Mutating a nanobody against a 2Fe-2S ferredoxin

The target is a 2Fe-2S ferredoxin from Alphaproteobacteria: MLRKIKVTFIINDEEERTVEAPIGLSILEIAHSNDLDLEGACEGSLACATCHVMLEEEFYNKLKKPTEAEEDMLDLAFGLTDTSRLGCQIILTEELDGIKVRLPSATRNIKL

The starting nanobody, numbered sequentially along its chain, is: EVQLVESGGGLVQAGGSLRLSCVASGIPSLSGYLAWYRQPPGNERDWVATINGENTYYADSVKGRFTVSRDNAKNTLYLQMNSLEPEDTATYYCWDVGGEIWGQGTLVTVSS

Here is the predicted structure of the unmutated complex.
Amino acid sequence: MLRKIKVTFIINDEEERTVEAPIGLSILEIAHSNDLDLEGACEGSLACATCHVMLEEEFYNKLKKPTEAEEDMLDLAFGLTDTSRLGCQIILTEELDGIKVRLPSATRNIKL
Amino acid sequence: EVQLVESGGGLVQAGGSLRLSCVASGIPSLSGYLAWYRQPPGNERDWVATINGENTYYADSVKGRFTVSRDNAKNTLYLQMNSLEPEDTATYYCWDVGGEIWGQGTLVTVSS
């Protein structure tokens, strides 16, 4: 059994959903395994920005800084905030226990 | 289909070094993420290291001693293990986080 931490997803700025998530996996993986509506069209390959999420400043400051590749891809996302990251680039570690992750609105998903 | 094959395990004395390899096929690009886990005899499988893009992440127990890296041209994940201790004795697994596929494992035994 892998070690787990608590991750809280904030959906539509109102609903919170807390799950126990194994360390070593990304936020994108955890969202998908819990049937949350977080897109990830490139499946974490840094070829899209559809896994855009927003964090609380406390946890944002605990993450490794985004790479140039992540920053370049984030520049393509709409609605960036000061705590925006790509969910596929946030790897869960023990120090992130209790992390809160705000999911973007589904209306931002333009596939057609 | 993703296929993962670990190698490089063996018997080594404490203080020694060993380099593990994991050859991956069926992964579209190494811009995704892969991880190393280990299972000590009689214990649960523990997270060791993850590489995602240019970012590397380590469990506290191996930080400073182990280095995860990859060779995109060869679709190969590496784990360089230095300053090995008897507590590092385990079967080491390569893990494709997106595909939830484990390799067969390679046994590392560290003797005093």
């Amino acid at each position: 059994m892998l070690r787990k931490i608590k991750v809280t997803f904030i959906i539509n700025d109102e609903e919170e959903r807390t799950v126990e998530a194994p360390i070593g996996l990304s936020i994108l993986e955890i969202a998908h395994s819990n049937d949350l509506d977080l897109e990830g069209a490139c499946e974490g390959s840094l070829a899209c920005a559809t896994c855009h999420v927003m964090l609380e400043e406390e946890f944002y400051n605990k993450l490794k800084k985004p790479t140039e590749a992540e920053e370049d891809m984030l520049d393509l996302a709409f609605g960036l905030t000061d705590t925006s990251r790509l969910g596929c680039q946030i790897i869960l570690t023990e120090e992130l226990d209790g992390i809160k992750v705000r999911l973007p609105s589904a209306t931002r998903n333009i596939k057609l | 289909e993703v296929q993962l094959v670990e190698s490089g395990g063996g018997l080594v004395q404490a203080g020694g070094s060993l380099r593990l390899s994991c050859v991956a096929s069926g992964i579209p690009s190494l811009s995704g993420y892969l991880a190393w886990y280990r299972q000590p005899p009689g214990n649960e499988r523990d997270w060791v290291a993850t590489i995602n893009g240019e970012n590397t992440y380590y469990a506290d127990s191996v930080k400073g001693r182990f280095t995860v890296s990859r060779d995109n041209a060869k679709n190969t994940l590496y784990l360089q293990m230095n300053s090995l201790e008897p507590e590092d004795t385990a079967t080491y697994y390569c893990w494709d986080v997106g595909g939830e596929i484990w390799g067969q494992g390679t046994l590392v035994t560290v003797s005093s």

All structures and binding effects here are model predictions, so experiments might show something different.

Step 1 applies p.Tyr57Thr + p.Val97Ile, shrinking a CDR2 side chain and lengthening one in CDR3. The starting design, our first incumbent, cannot be placed reliably on the target, so neither old residue has known contacts. In silico, the variant's affinity is about level with the incumbent's. Its placement is also uncertain, and the incumbent stays.

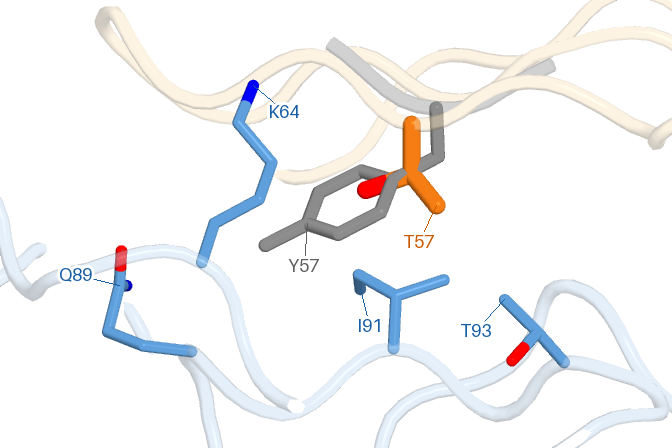
Binder mutation p.Tyr57Thr with target Lys64, Gln89, Ile91 and Thr93, showing the old side chain in gray, the new in orange and the target's residues in blue. Dashes in these pictures mark polar contacts in a single prediction; the description keeps to bonds found in a majority of the models.

Step 2, p.Thr56Val + p.Gly98Glu, removes a CDR2 hydroxyl and adds a CDR3 charge, again at sites without assignable partners. The predicted effect is that binding gets neither stronger nor weaker. No dependable binding mode emerges, and neither mutation is kept.

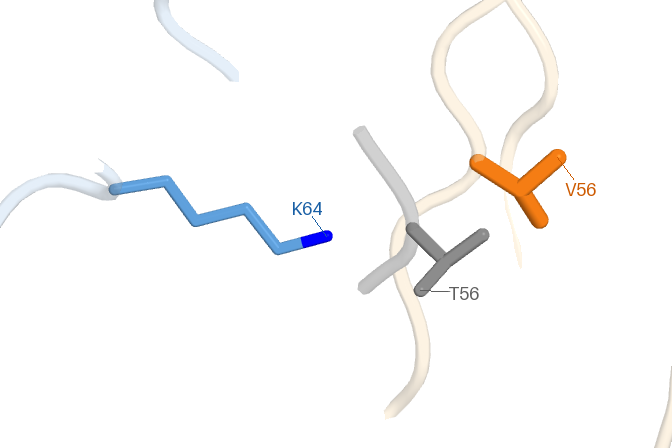
Binder mutation p.Thr56Val with target Lys64.

Step 3, p.Tyr57Asp + p.Gly98Gln, trades the binder's aromatic ring for a short acid and its glycine for an amide. The pair is predicted to make the binder inferior to the incumbent. With both designs unplaced, contacts cannot explain why.

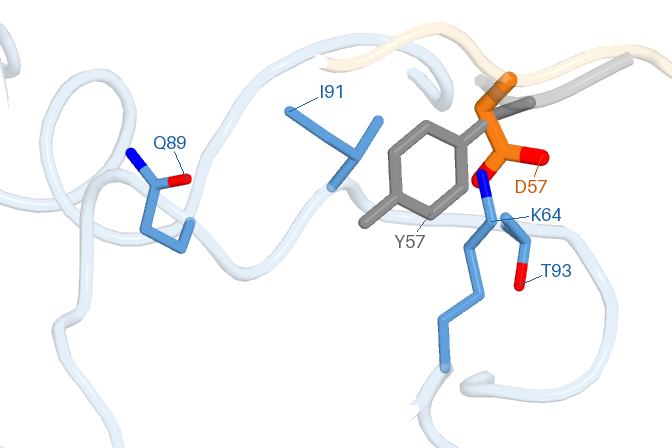
Binder mutation p.Tyr57Asp with target Lys64, Gln89, Ile91 and Thr93.

Step 4, p.Thr50Trp + p.Tyr57Val, adds bulk at one CDR2 site and removes it at another, both with unknown partners. Modelled binding worsens. The orientation remains unresolved, and either mutation could be responsible.

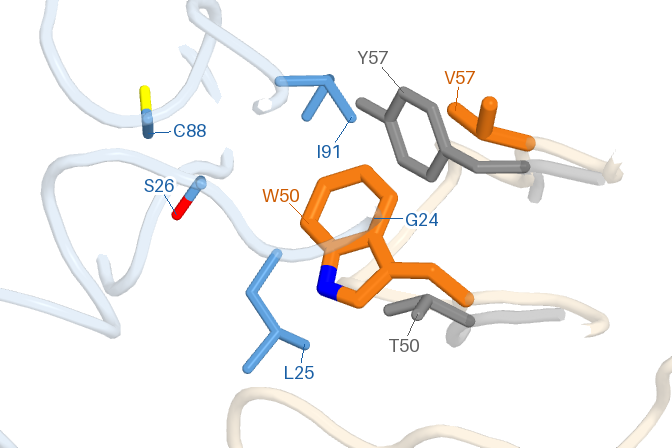
Binder mutations p.Thr50Trp + p.Tyr57Val with target Gly24, Leu25, Ser26, Cys88 and Ile91, the old binder overlaid on the new pose.

Step 5, p.Thr50Leu + p.Gly98Thr, tries a smaller hydrophobe in place of the binder's Thr50 and a branched residue in CDR3. The computed association seems to deteriorate. Losing glycine can restrict a loop, but its replacement is tolerated in step 2, so the cause is unclear.

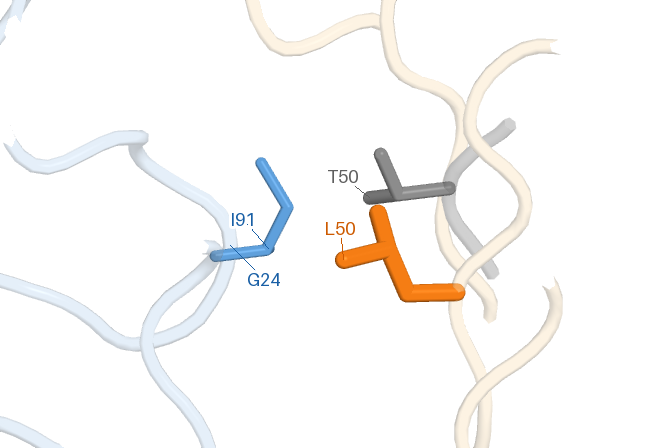
Binder mutation p.Thr50Leu with target Gly24 and Ile91.

Step 6, p.Asn52Glu + p.Asn55Gln, lengthens two CDR2 side chains of uncertain position and makes one acidic. This binder is expected to bind worse. No trustworthy interface appears to account for that.

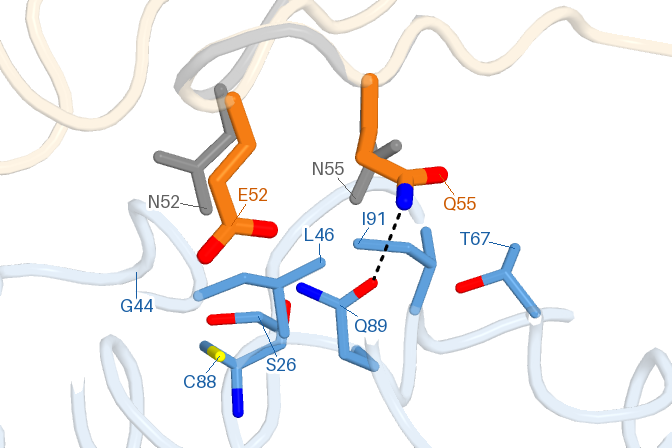
Binder mutations p.Asn52Glu + p.Asn55Gln with target Ser26, Leu46, Thr67, Cys88, Gln89 and Ile91, the old binder overlaid on the new pose.

Step 7, p.Thr50Ile + p.Val97Ala, enlarges one unplaced binder residue and trims another. In silico, affinity declines, still without a settled pose. Trp, Leu and Ile at binder position 50 have now all accompanied losses, suggesting that small, polar threonine suits it, although each came with a second mutation.

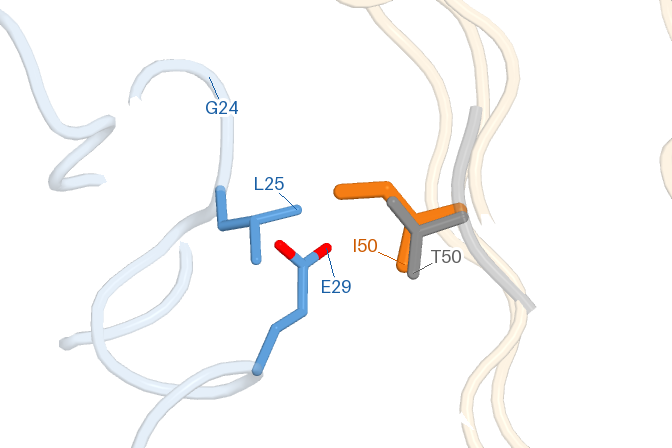
Binder mutation p.Thr50Ile with target Gly24, Leu25 and Glu29, the old binder overlaid on the new pose.

Step 8, p.Gly32Ser + p.Glu54Tyr, adds a CDR1 hydroxyl and swaps a CDR2 acid for a ring, with no known contacts at stake. Binding is predicted to stay much the same. Placement is still doubtful, and the starting design remains the incumbent.

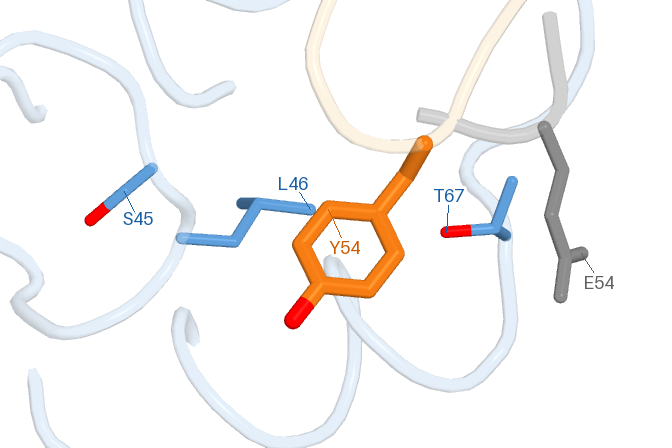
Binder mutation p.Glu54Tyr with target Ser45, Leu46 and Thr67.

Step 9, p.Tyr33Arg + p.Val97Ile, puts a positive charge in CDR1 and repeats the CDR3 extension; neither old residue has an established partner. The pair is expected to make the binder superior, and it becomes the incumbent. A credible pose appears: binder Arg33 lies against target Glu29 in a salt bridge, while binder Ile97 packs against target Leu25 and Glu29. The charge pair plausibly fixes the orientation. Ile97 brought no gain in step 1, which points toward Arg33, though the accompanying mutation there could have masked a benefit.

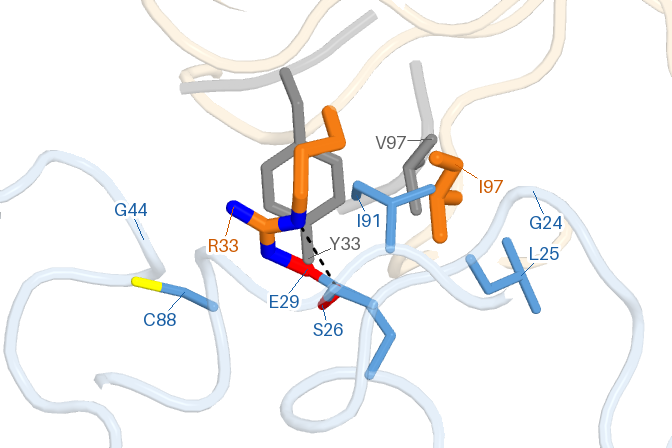
Binder mutations p.Tyr33Arg + p.Val97Ile with target Gly24, Leu25, Ser26, Glu29, Cys88 and Ile91.

Step 10 is p.Asn52Leu + p.Ile97Tyr. Binder Asn52 hydrogen-bonds to the backbone of target Cys88 and rests on Ile91, while binder Ile97 covers target Leu25 and Glu29. Modelled binding improves, and both mutations carry forward. Leu52 gives up the hydrogen bond but packs against target Gln89 and Ile91; Tyr97 keeps only Glu29. Binder Arg33 loses packing while retaining its salt bridge, and binder Tyr37 leaves target Leu2 and Ile23. Burying leucine beside the target's isoleucine may outweigh these losses.

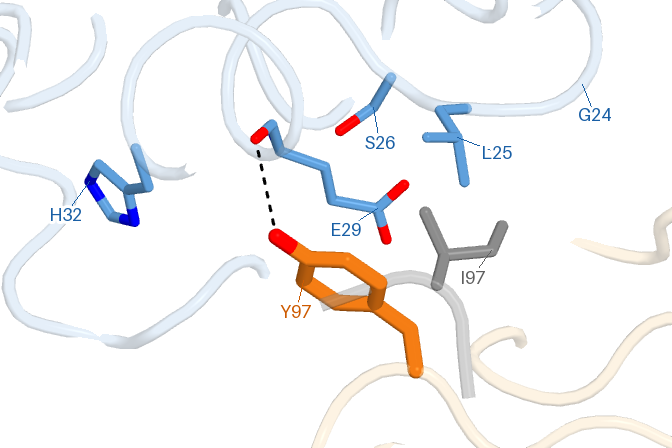
Binder mutation p.Ile97Tyr with target Gly24, Leu25, Ser26, Glu29 and His32.

Step 11 is p.Gly53Phe + p.Tyr97Ala. Binder Gly53 makes no lasting contact, and binder Tyr97 leans on target Glu29. The computed association seems to improve, giving a new incumbent. Phe53 reaches target Leu46 and Gln89, whereas Ala97 only grazes Glu29. Binder Arg33 gains a hydrogen bond to the backbone of target Gly24, and the backbone of binder Asp60 gains one to target Glu94. The ring probably covers hydrophobic surface that glycine left exposed, though alanine may also help by making room.

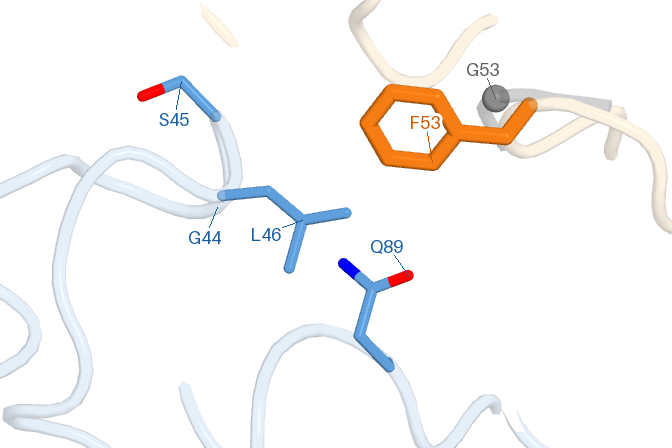
Binder mutation p.Gly53Phe with target Gly44, Ser45, Leu46 and Gln89.

Step 12 is p.Leu52Tyr + p.Ala59His. Binder Leu52 sits on target Gln89 and Ile91, and binder Ala59 brushes target Ile23 and Glu94. This variant is expected to bind far worse and is discarded. The pose shifts: Tyr52 moves to target Glu29, Glu43, Gly44 and Cys88, and His59 scarcely reaches Glu94. Binder Phe53 and Asn55 lose their packing, while binder Arg33 and Tyr37 regain earlier contacts. One or both new rings may be too bulky for the previous fit.

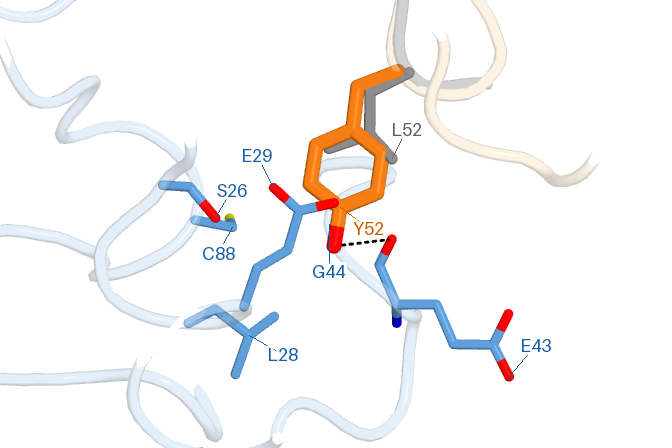
Binder mutation p.Leu52Tyr with target Ser26, Leu28, Glu29, Glu43, Gly44 and Cys88, the old binder overlaid on the new pose.

Step 13, p.Leu52Met + p.Tyr57Phe, alters two binder residues that share target Ile91, with Leu52 also touching Gln89 and Tyr57 touching Lys64. In silico, affinity falls below the incumbent's. Met52 meets target Cys88 and Ile91, and Phe57 keeps tyrosine's partners. Binder Tyr37 regains contacts and Phe53 trades target Gln89 for Ser45, but binder Asn55 loses its packing and Asp60 its hydrogen bond. Leucine's branched shape, tyrosine's hydroxyl or both may help seat the loop.

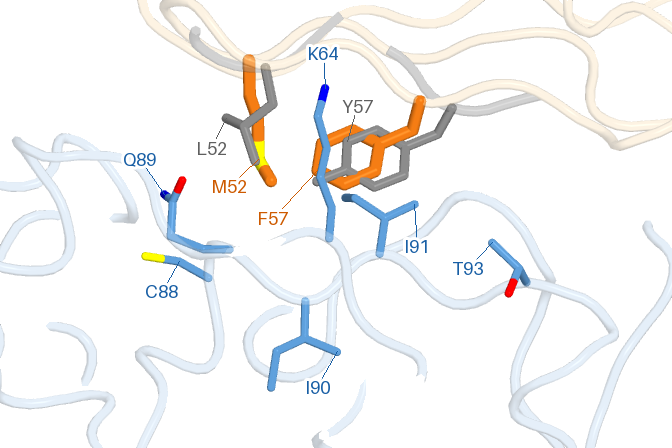
Binder mutations p.Leu52Met + p.Tyr57Phe with target Lys64, Cys88, Gln89, Ile90, Ile91 and Thr93.

Step 14 is p.Ala59Val + p.Gly99Arg. Binder Ala59 only skims target Ile23 and Glu94, and binder Gly99 has no persistent partner. The predicted effect is stronger binding, so both mutations are kept. Val59 packs against target Ile23, and binder Tyr57 adds target Thr93, although binder Phe53 loses Gln89. Valine plausibly fills a small hydrophobic gap where histidine may have been too large or polar. Arg99 makes no steady contact, leaving its contribution unexplained.

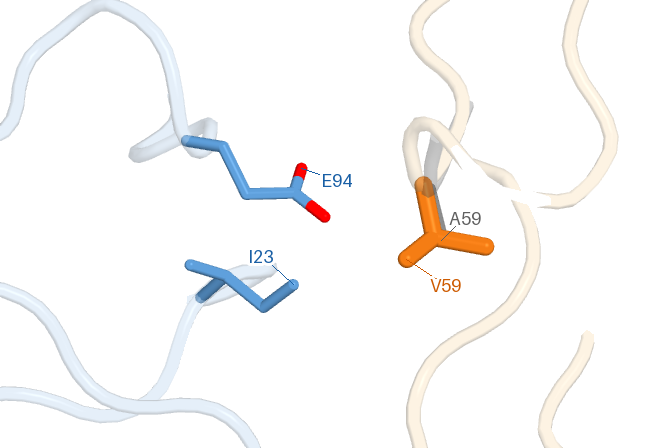
Binder mutation p.Ala59Val with target Ile23 and Glu94.

Step 15 is p.Asn55Gly + p.Tyr57Ser. Both old binder residues rest on target Lys64, and Tyr57 also covers Ile91 and Thr93. The pair is predicted to make the binder far inferior. Gly55 loses contact, Ser57 hardly reaches its neighbours, and the binder shifts. Its Arg33 and Tyr37 pick up contacts, but Arg33 leaves target Ile91, Val59 leaves Ile23 and Asp60 loses its hydrogen bond. Stripping these side chains probably removes the surface that holds CDR2 in place.

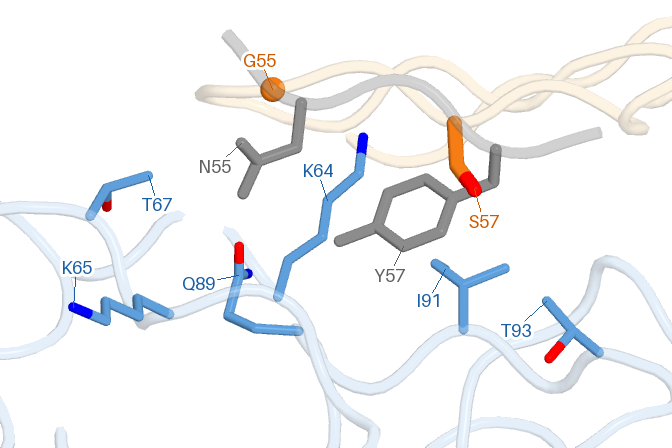
Binder mutations p.Asn55Gly + p.Tyr57Ser with target Lys64, Lys65, Thr67, Gln89, Ile91 and Thr93.

Step 16 is p.Leu52Thr + p.Tyr57Leu. Between them, the old binder residues cover target Lys64, Gln89, Ile91 and Thr93. Modelled binding worsens greatly, and no reliable pose survives. Threonine is shorter and more polar than leucine, and leucine lacks tyrosine's flat face, so the pair may undo the packing around target Ile91.

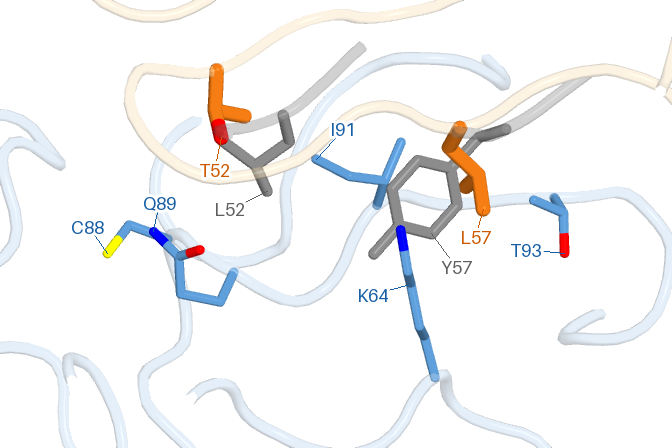
Binder mutations p.Leu52Thr + p.Tyr57Leu with target Lys64, Cys88, Gln89, Ile91 and Thr93.

The best design is the incumbent from step 14, carrying p.Tyr33Arg + p.Asn52Leu + p.Gly53Phe + p.Ala59Val + p.Val97Ala + p.Gly99Arg. It is predicted to bind far better than the start, with moderate confidence in its interface.

Its sequence is: EVQLVESGGGLVQAGGSLRLSCVASGIPSLSGRLAWYRQPPGNERDWVATILFENTYYVDSVKGRFTVSRDNAKNTLYLQMNSLEPEDTATYYCWDAGREIWGQGTLVTVSS

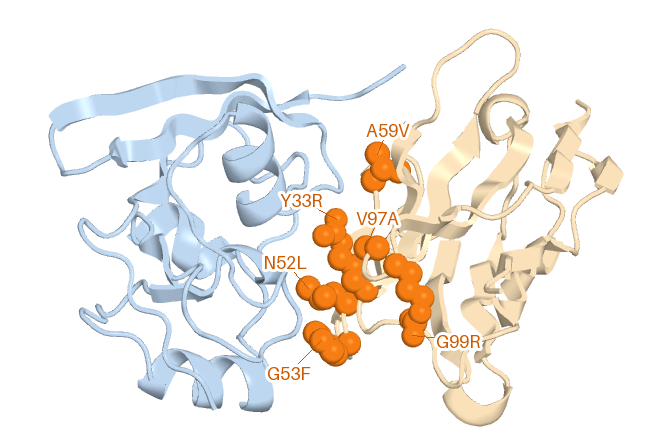
The final complex, with the target pale blue, the binder pale orange and side chains that differ from the start as orange spheres.

Because every step pairs two mutations, preferences at single positions remain inferences. The predictions favor a long, positive side chain at binder position 33, where arginine pairs with target Glu29, bonds to the Gly24 backbone and lies on Ile91. They favor surrounding target Ile91 with a branched hydrophobe, binder Leu52, and an aromatic residue, binder Tyr57, which also reaches target Lys64 and Thr93. Target Leu46 appears to suit a ring such as binder Phe53, and target Ile23 a compact hydrophobe such as binder Val59. Binder position 97 can be small.

Unchanged binder residues complete the modelled interface: Asn55 and the Thr56 backbone meet target Lys64, Glu54 meets Thr67, and framework Asp46 and Trp47 engage Met1 and Ile23 with Gly24, respectively. Binder Asp60 bonds through its backbone to target Glu94, despite their neighbouring negative charges.

The predictions argue against hydrophobic replacements for binder Thr50, bulky rings at 52 and 59 together, and shrinking Tyr57 along with Leu52 or Asn55. Overall, they favor one salt bridge beside closely fitted, largely hydrophobic CDR2 packing.